# Mutations in a minibinder against a DUF5753 domain-containing protein

The target was a DUF5753 domain-containing protein from Pseudonocardiaceae, possibly represented here by a single domain.

Target sequence: MAVPGLLQITEYARAASVAAGLPTNELETRVMVRASRREVLTRRSPLRFHALIGEYALRDQIGTSEVMADQLAHLRDMASRENVTIQVVPSLVGWHPGLVGPFILYEFPDSPATVHFEHYSSGAFVVDVVDVQEYRQAIDAIGKLALSPEASAELISRIAEEKESER

Starting minibinder (79 residues): MTKITEQDRKDFIDAAATEVESIFGPSNTEEIEKAIEYVKEFVEEAEEKDNPEGAIRTKNGTILRFSSENGELSLFILN

Co-folded model of the target and the binder:
Amino acid sequence: MAVPGLLQITEYARAASVAAGLPTNELETRVMVRASRREVLTRRSPLRFHALIGEYALRDQIGTSEVMADQLAHLRDMASRENVTIQVVPSLVGWHPGLVGPFILYEFPDSPATVHFEHYSSGAFVVDVVDVQEYRQAIDAIGKLALSPEASAELISRIAEEKESER
Amino acid sequence: MTKITEQDRKDFIDAAATEVESIFGPSNTEEIEKAIEYVKEFVEEAEEKDNPEGAIRTKNGTILRFSSENGELSLFILN
């Protein structure tokens, strides 16, 4: 698990890309493109972005402790923006999003929801109102277990302090 | 509400591509290309439909959702 790409600082993004096995010849280009894309959150008329981040992603060390501390500080900075909402999902035994399969969902105000499951590796296309409701209920339940944005910012600060003390 | 501009379209696709590339990892180029194509289809739908929503989920449970409300595009991630 990793911090969402739009919220990654450059050194964290580099370390995460190396850990994910990105070929060396593509590394710097990918990192630079990702860094430039962060501006969609900070320029005028910015994109609205809502991230639910598992606590493990904040504790799992990517790069050095210094990089990780800087990454967590950046999350705090971004959380102060009107267009960015960051919530932490606490580490909970027995709860994880692995119970929810791949999908593409299109919703329309006057129509029943439609779910398209893409055939990425295990593959099936499914259109079923019942499956959509169960999937959406699972996502909503995870959202209700998430800390408030304020409590999330406090937890992020505490983890960042832990990382700085590990220098 | 307001019409989706060319810049809004490009920014949203770039933002979603950033998350897709981060989520799938470098060995899944084919999945990345397919996922980005679905994001582009979502943006086309957002010009024609009221409040469309789409989502992509990986094998390890990360969810990237796309929505439009009154012409305003939004990106949600559960990671």
């Amino acid at each position: 698990m990793a911090v969402p790409g739009l919220l990654q600082i450059t050194e964290y993004a580099r370390a995460a890309s190396v850990a994910a096995g990105l070929p060396t010849n593509e590394l710097e280009t990918r990192v630079m493109v990702r860094a430039s894309r962060r501006e969609v959150l900070t320029r005028r008329s910015p994109l609205r972005f809502h991230a639910l981040i598992g606590e493990y992603a904040l504790r799992d060390q990517i790069g050095t402790s210094e990089v990780m501390a800087d990454q967590l500080a950046h999350l705090r900075d971004m959380a102060s923006r009107e267009n960015v909402t960051i919530q932490v999902v606490p580490s909970l035994v027995g709860w994880h999003p692995g119970l929810v399969g791949p999908f593409i969902l299109y919703e329309f105000p006057d129509s029943p929801a439609t779910v398209h499951f893409e055939h990425y590796s295990s593959g099936a296309f499914v259109v079923d109102v019942v499956d959509v409701q169960e999937y959406r209920q699972a996502i909503d339940a995870i959202g209700k277990l998430a800390l408030s944005p304020e409590a999330s910012a406090e937890l992020i600060s505490r983890i960042a302090e832990e990382k700085e003390s590990e220098r | 509400m307001t019409k989706i501009t060319e810049q809004d379209r490009k920014d949203f696709i770039d933002a979603a591509a950033t998350e897709v590339e981060s989520i799938f990892g470098p060995s899944n180029t084919e999945e990345i290309e397919k996922a980005i194509e679905y994001v582009k289809e979502f943006v086309e739908e957002a010009e024609e439909k009221d409040n469309p929503e789409g989502a992509i989920r990986t094998k390890n449970g990360t969810i990237l959702r796309f929505s439009s409300e009154n012409g305003e595009l939004s990106l949600f991630i559960l990671n």

All structures and binding outcomes described here were computed predictions, and none was measured experimentally.

## Candidate 1: G61→L + I77→W

Binder G61, in strand 2, grazed target P97 and G98. I77, in strand 3, rested against target P4, F49 and A51 and formed backbone hydrogen bonds with H50 and L52. The mutations were predicted to weaken binding, so the starting sequence remained the working design. No reliable bound structure emerged. Either larger side chain may have crowded the interface, but their effects could not be separated.

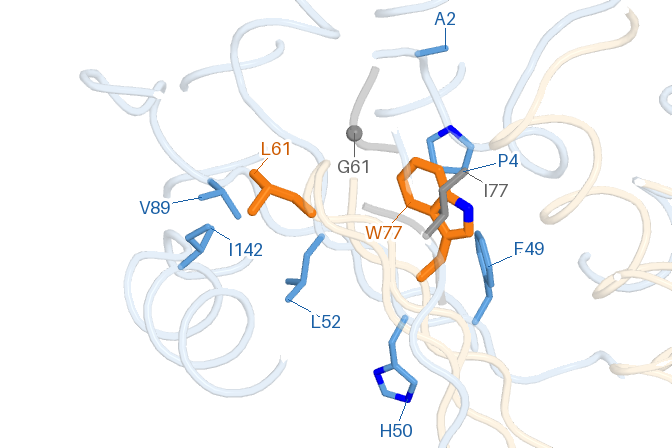
I77→W + G61→L with target P4, F49, H50 and L52, showing old side chains in gray, new ones in orange and target residues in blue. The close-ups each come from a single predicted structure, whose polar contacts are dashed; only those that persist from model to model count as bonds in the text.

## Candidate 2: D8→E + S27→K

Neither binder D8, in helix 1, nor S27, in a loop, contacted the target consistently. The candidate was superior by the score and became the working design. E8 still had no stable partner and K27 only brushed target G21, so the contacts did not explain the gain.

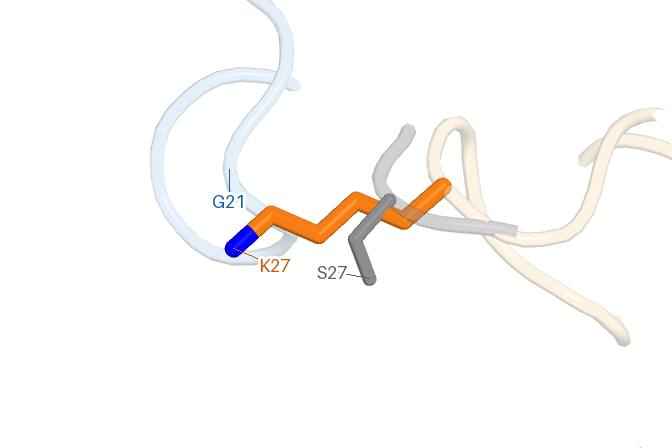
S27→K with target G21.

## Candidate 3: E53→A + I77→M

Binder E53, in strand 1, formed a salt bridge with target R136 and a backbone hydrogen bond with target E107, whose like charge lay close by. Binder I77 sat against target P4, F49 and A51. The modelled interaction got weaker, and neither mutation was kept.

Both positions retained their backbone bonds, M77 met the same neighbors, and binder R65 gained a salt bridge with target E107. The cost may have come from losing the R136 bridge, or from exchanging a branched, strand-favoring isoleucine for flexible methionine.

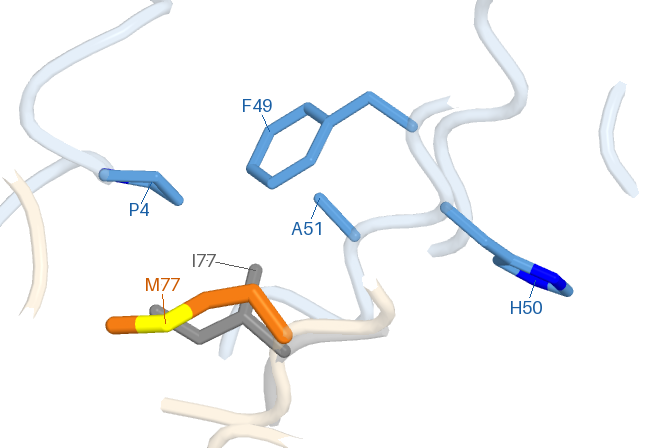
I77→M with target P4, F49, H50 and A51.

## Candidate 4: E19→R + F24→M

In binder helix 1, E19 lay against target P4, G5 and L6 and hydrogen-bonded to the backbone of the latter two, while F24 had no lasting contact. This candidate was expected to be a much weaker binder and was discarded. It could not be placed confidently on the target. A carboxylate can accept hydrogen bonds from backbone amides whereas arginine's side chain cannot, which plausibly mattered, although M24 may have contributed.

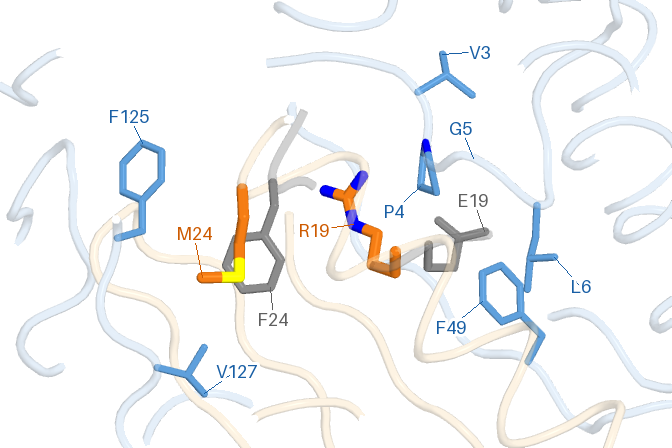
E19→R + F24→M with target P4, G5, L6, F125 and V127.

## Candidate 5: D50→P + I63→V

Binder loop residue D50 made marginal contact with target P109, and I63, in strand 2, leaned on target Y135 and I139. Predicted binding was essentially unchanged, and the working design stayed as it was. V63 kept both partners, P50 had no regular contact, and binder K34 no longer lay against target E118. This hydrophobic patch appeared to tolerate a slightly shorter side chain.

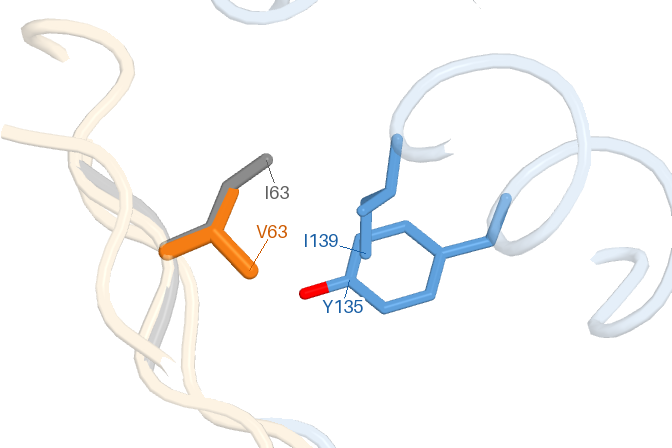
I63→V with target Y135 and I139.

## Candidate 6: S22→N + R57→V

Binder S22, in helix 1, only skimmed target V3, G5, Q8 and R34. R57, in strand 1, contacted target V100, F103 and Y135, hydrogen-bonded to the P97 backbone and paired its own backbone with F103. The modelled interaction got stronger, and both mutations were carried forward.

N22 reached target M1 and G5 and hydrogen-bonded to Q8, R34 and the V3 backbone. V57 retained target V100 and F103, including the backbone bond, while binder K34 lost its salt bridge with target E118. The longer amide probably suited the polar groups around position 22, and valine suits a strand with nonpolar neighbors, but neither mutation was tested alone.

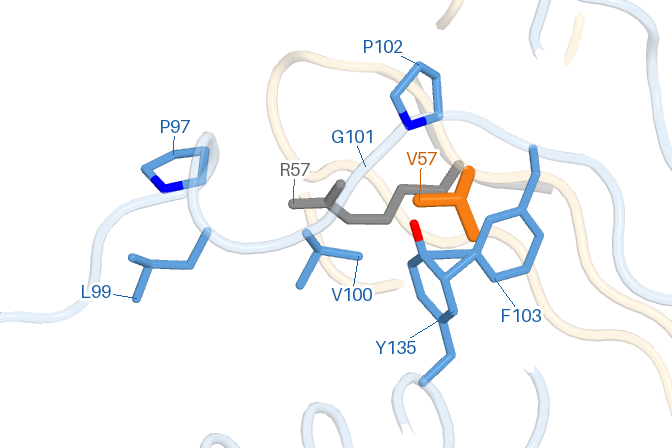
R57→V with target P97, V100, F103 and Y135.

## Candidate 7: E19→D + K27→E

Binder E19 hydrogen-bonded to the backbone of target G5 and L6, and loop residue K27 now rested on target G21. The predicted effect was strongly negative, and the pair was dropped. The model gave no dependable complex. Aspartate preserves the charge but is one methylene shorter and may have failed to reach the backbone; the charge reversal at position 27 was another possible cause.

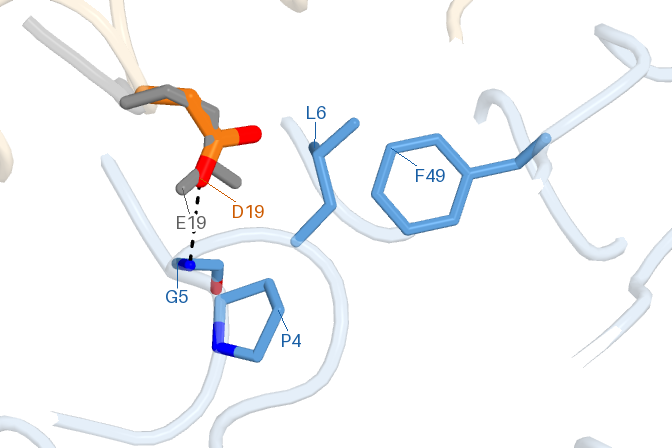
E19→D with target P4, G5, L6 and F49.

## Candidate 8: A15→Q + E53→S

Binder A15, in helix 1, abutted target L6, while E53 shared a backbone hydrogen bond with the like-charged target E107. By the score, the candidate was far inferior to the working design, which was retained. Its binding geometry was uncertain. Glutamine may have been too large or too polar beside L6, though an effect of S53 could not be excluded.

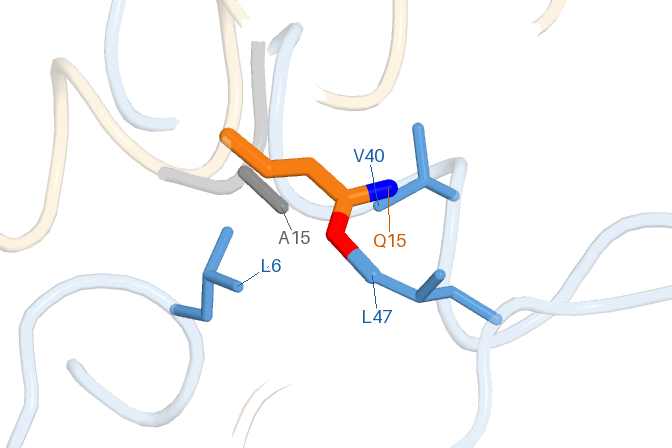
A15→Q with target L6, V40 and L47.

## Candidate 9: E31→S + L75→Y

Binder E31, in helix 2, touched target F117. L75, in strand 3, nestled against target L47 and F49 and made backbone hydrogen bonds with R48 and H50. The mutations were predicted to weaken binding greatly and were not adopted.

S31 hydrogen-bonded to target E118. Y75 kept target F49 but lost L47, and its backbone bonds moved to H50 and L52. Binder D11, F12 and E19 lost packing against target R43, L47 and L6, respectively, although new contacts appeared elsewhere. The bulkier tyrosine may have shifted the strand's register and disturbed helix 1.

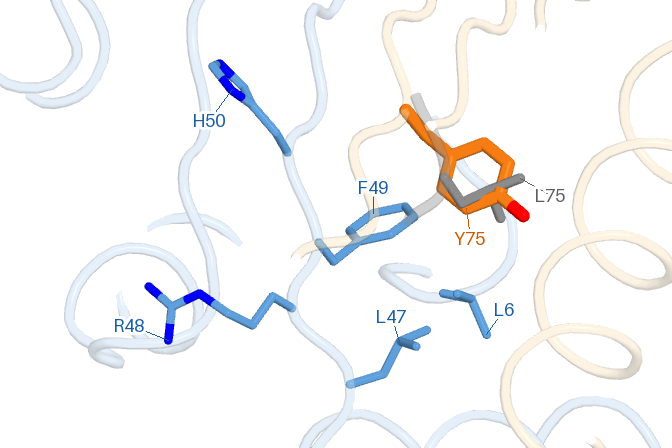
L75→Y with target L6, L47, R48, F49 and H50.

## Candidate 10: F42→V + S74→G

In the working design, F42 of helix 2 had no persistent target contact, and S74 of strand 3 lightly touched target R48. The modelled interaction became much weaker, so both mutations were rejected. No trustworthy placement was found, and the sparse original contacts offered little explanation. Removing an aromatic ring and putting glycine in a strand might have destabilized the binder's own fold.

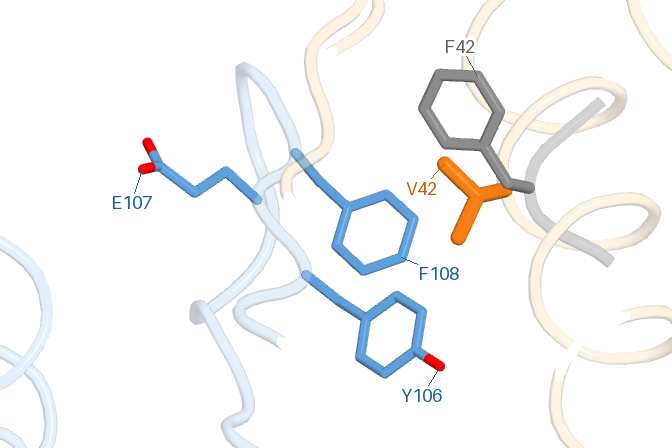
F42→V with target Y106, E107 and F108.

## Candidate 11: E19→V + G54→L

Binder E19 engaged target P4, G5 and L6, while G54, in strand 1, lay just within reach of target L105, Y106 and E107. A far weaker binder was expected, and the working design was left unchanged. The complex could not be modelled with confidence. Valine's side chain cannot reproduce glutamate's hydrogen bonds, and leucine may not have fitted where glycine had been.

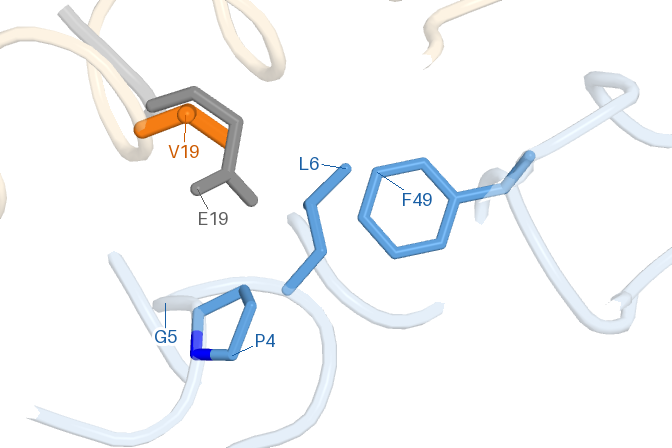
E19→V with target P4, G5, L6 and F49.

## Candidate 12: A15→S

The methyl group of binder A15 sat against target L6. This single mutation had a large negative predicted effect and was not retained. S15 still touched L6, so the contacts alone did not account for the loss. Burying a hydroxyl against leucine was probably unfavorable, consistent with the earlier candidate that carried polar glutamine here.

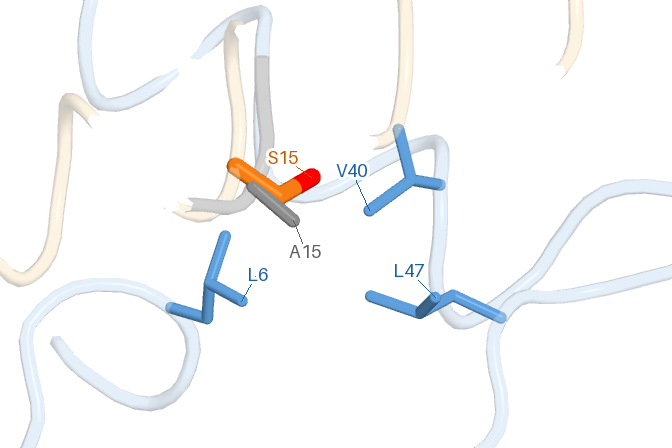
A15→S with target L6, V40 and L47.

## Candidate 13: A55→L

Binder A55, in strand 1, contacted target L105 and shared a backbone hydrogen bond with it. The mutation was predicted to strengthen binding and entered the working design. L55 preserved both interactions and also reached target I139. The longer side chain likely buried more hydrophobic surface without disrupting strand pairing.

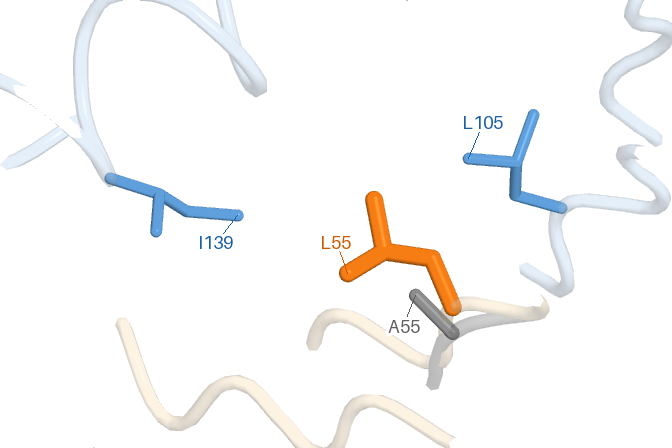
A55→L with target L105 and I139.

## Candidate 14: F12→H + E21→D

In binder helix 1, F12 lay against target L47, and E21 formed a salt bridge with target R37. The candidate was far inferior by the score and was set aside. Its position on the target remained unresolved. Histidine is a more polar partner for leucine, and aspartate has less reach toward arginine, so either mutation could have been responsible.

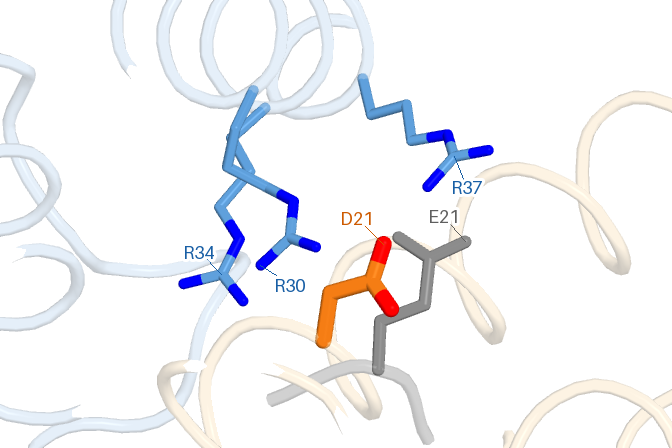
E21→D, overlaid on the earlier design's pose, with target R30, R34 and R37.

## Candidate 15: Y38→F + F76→L

Binder Y38, in helix 2, contacted target I104 and Y106, and F76, in strand 3, contacted target H50, L52 and I139. The candidate was expected to be a stronger binder, and both mutations were kept. F38 retained only Y106, while L76 kept the same partners. No new contact explained the gain, though removing a hydroxyl or easing the fit at position 76 may have helped.

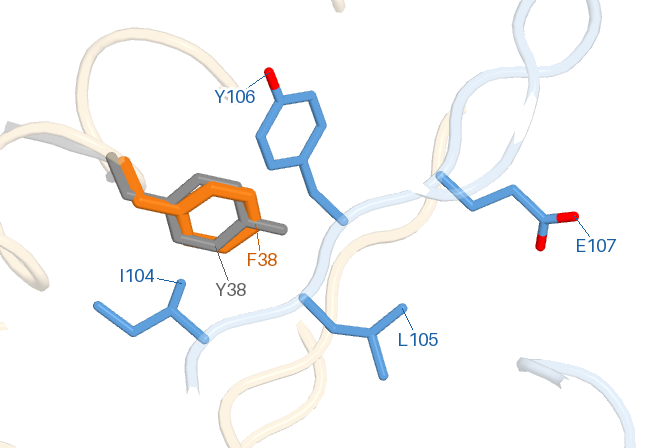
Y38→F with target I104, L105, Y106 and E107.

## The combination D8→E + S22→N + S27→K + Y38→F + A55→L + R57→V + F76→L

Candidate 15 was the best design overall. Its interface was modelled confidently, and it was predicted to bind far more strongly than the starting minibinder.

Final sequence: MTKITEQERKDFIDAAATEVENIFGPKNTEEIEKAIEFVKEFVEEAEEKDNPEGLIVTKNGTILRFSSENGELSLLILN

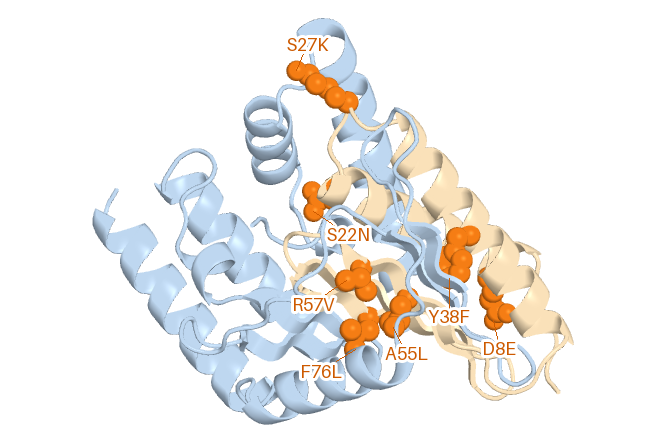
The whole final complex, with the target in pale blue, the binder in pale orange and side chains that differ from the start as orange spheres.

The predictions favored a binder whose strand 3 paired with the target backbone at R48, H50, L52 and G54. Aliphatic residues at binder positions 75 to 78 covered target P4, F49, L52, I139 and I142. Further nonpolar contact came from binder F38, V57, I63 (where valine was tolerated) and L55, the only mutation shown to be favorable on its own.

Along binder helix 1, the models favored alanine at 15 against target L6 and glutamate at 19 for the backbone of target G5 and L6. The best design also placed F12 against target L47, N22 beside target Q8 and R34, and acidic D11 and E21 opposite target R43 and R37.

The clearest change to avoid was a polar residue at binder position 15. With less certainty, because the mutations came in pairs, the predictions also disfavored replacing binder E19 or I77, putting tyrosine at 75, and making changes that could loosen the binder's fold.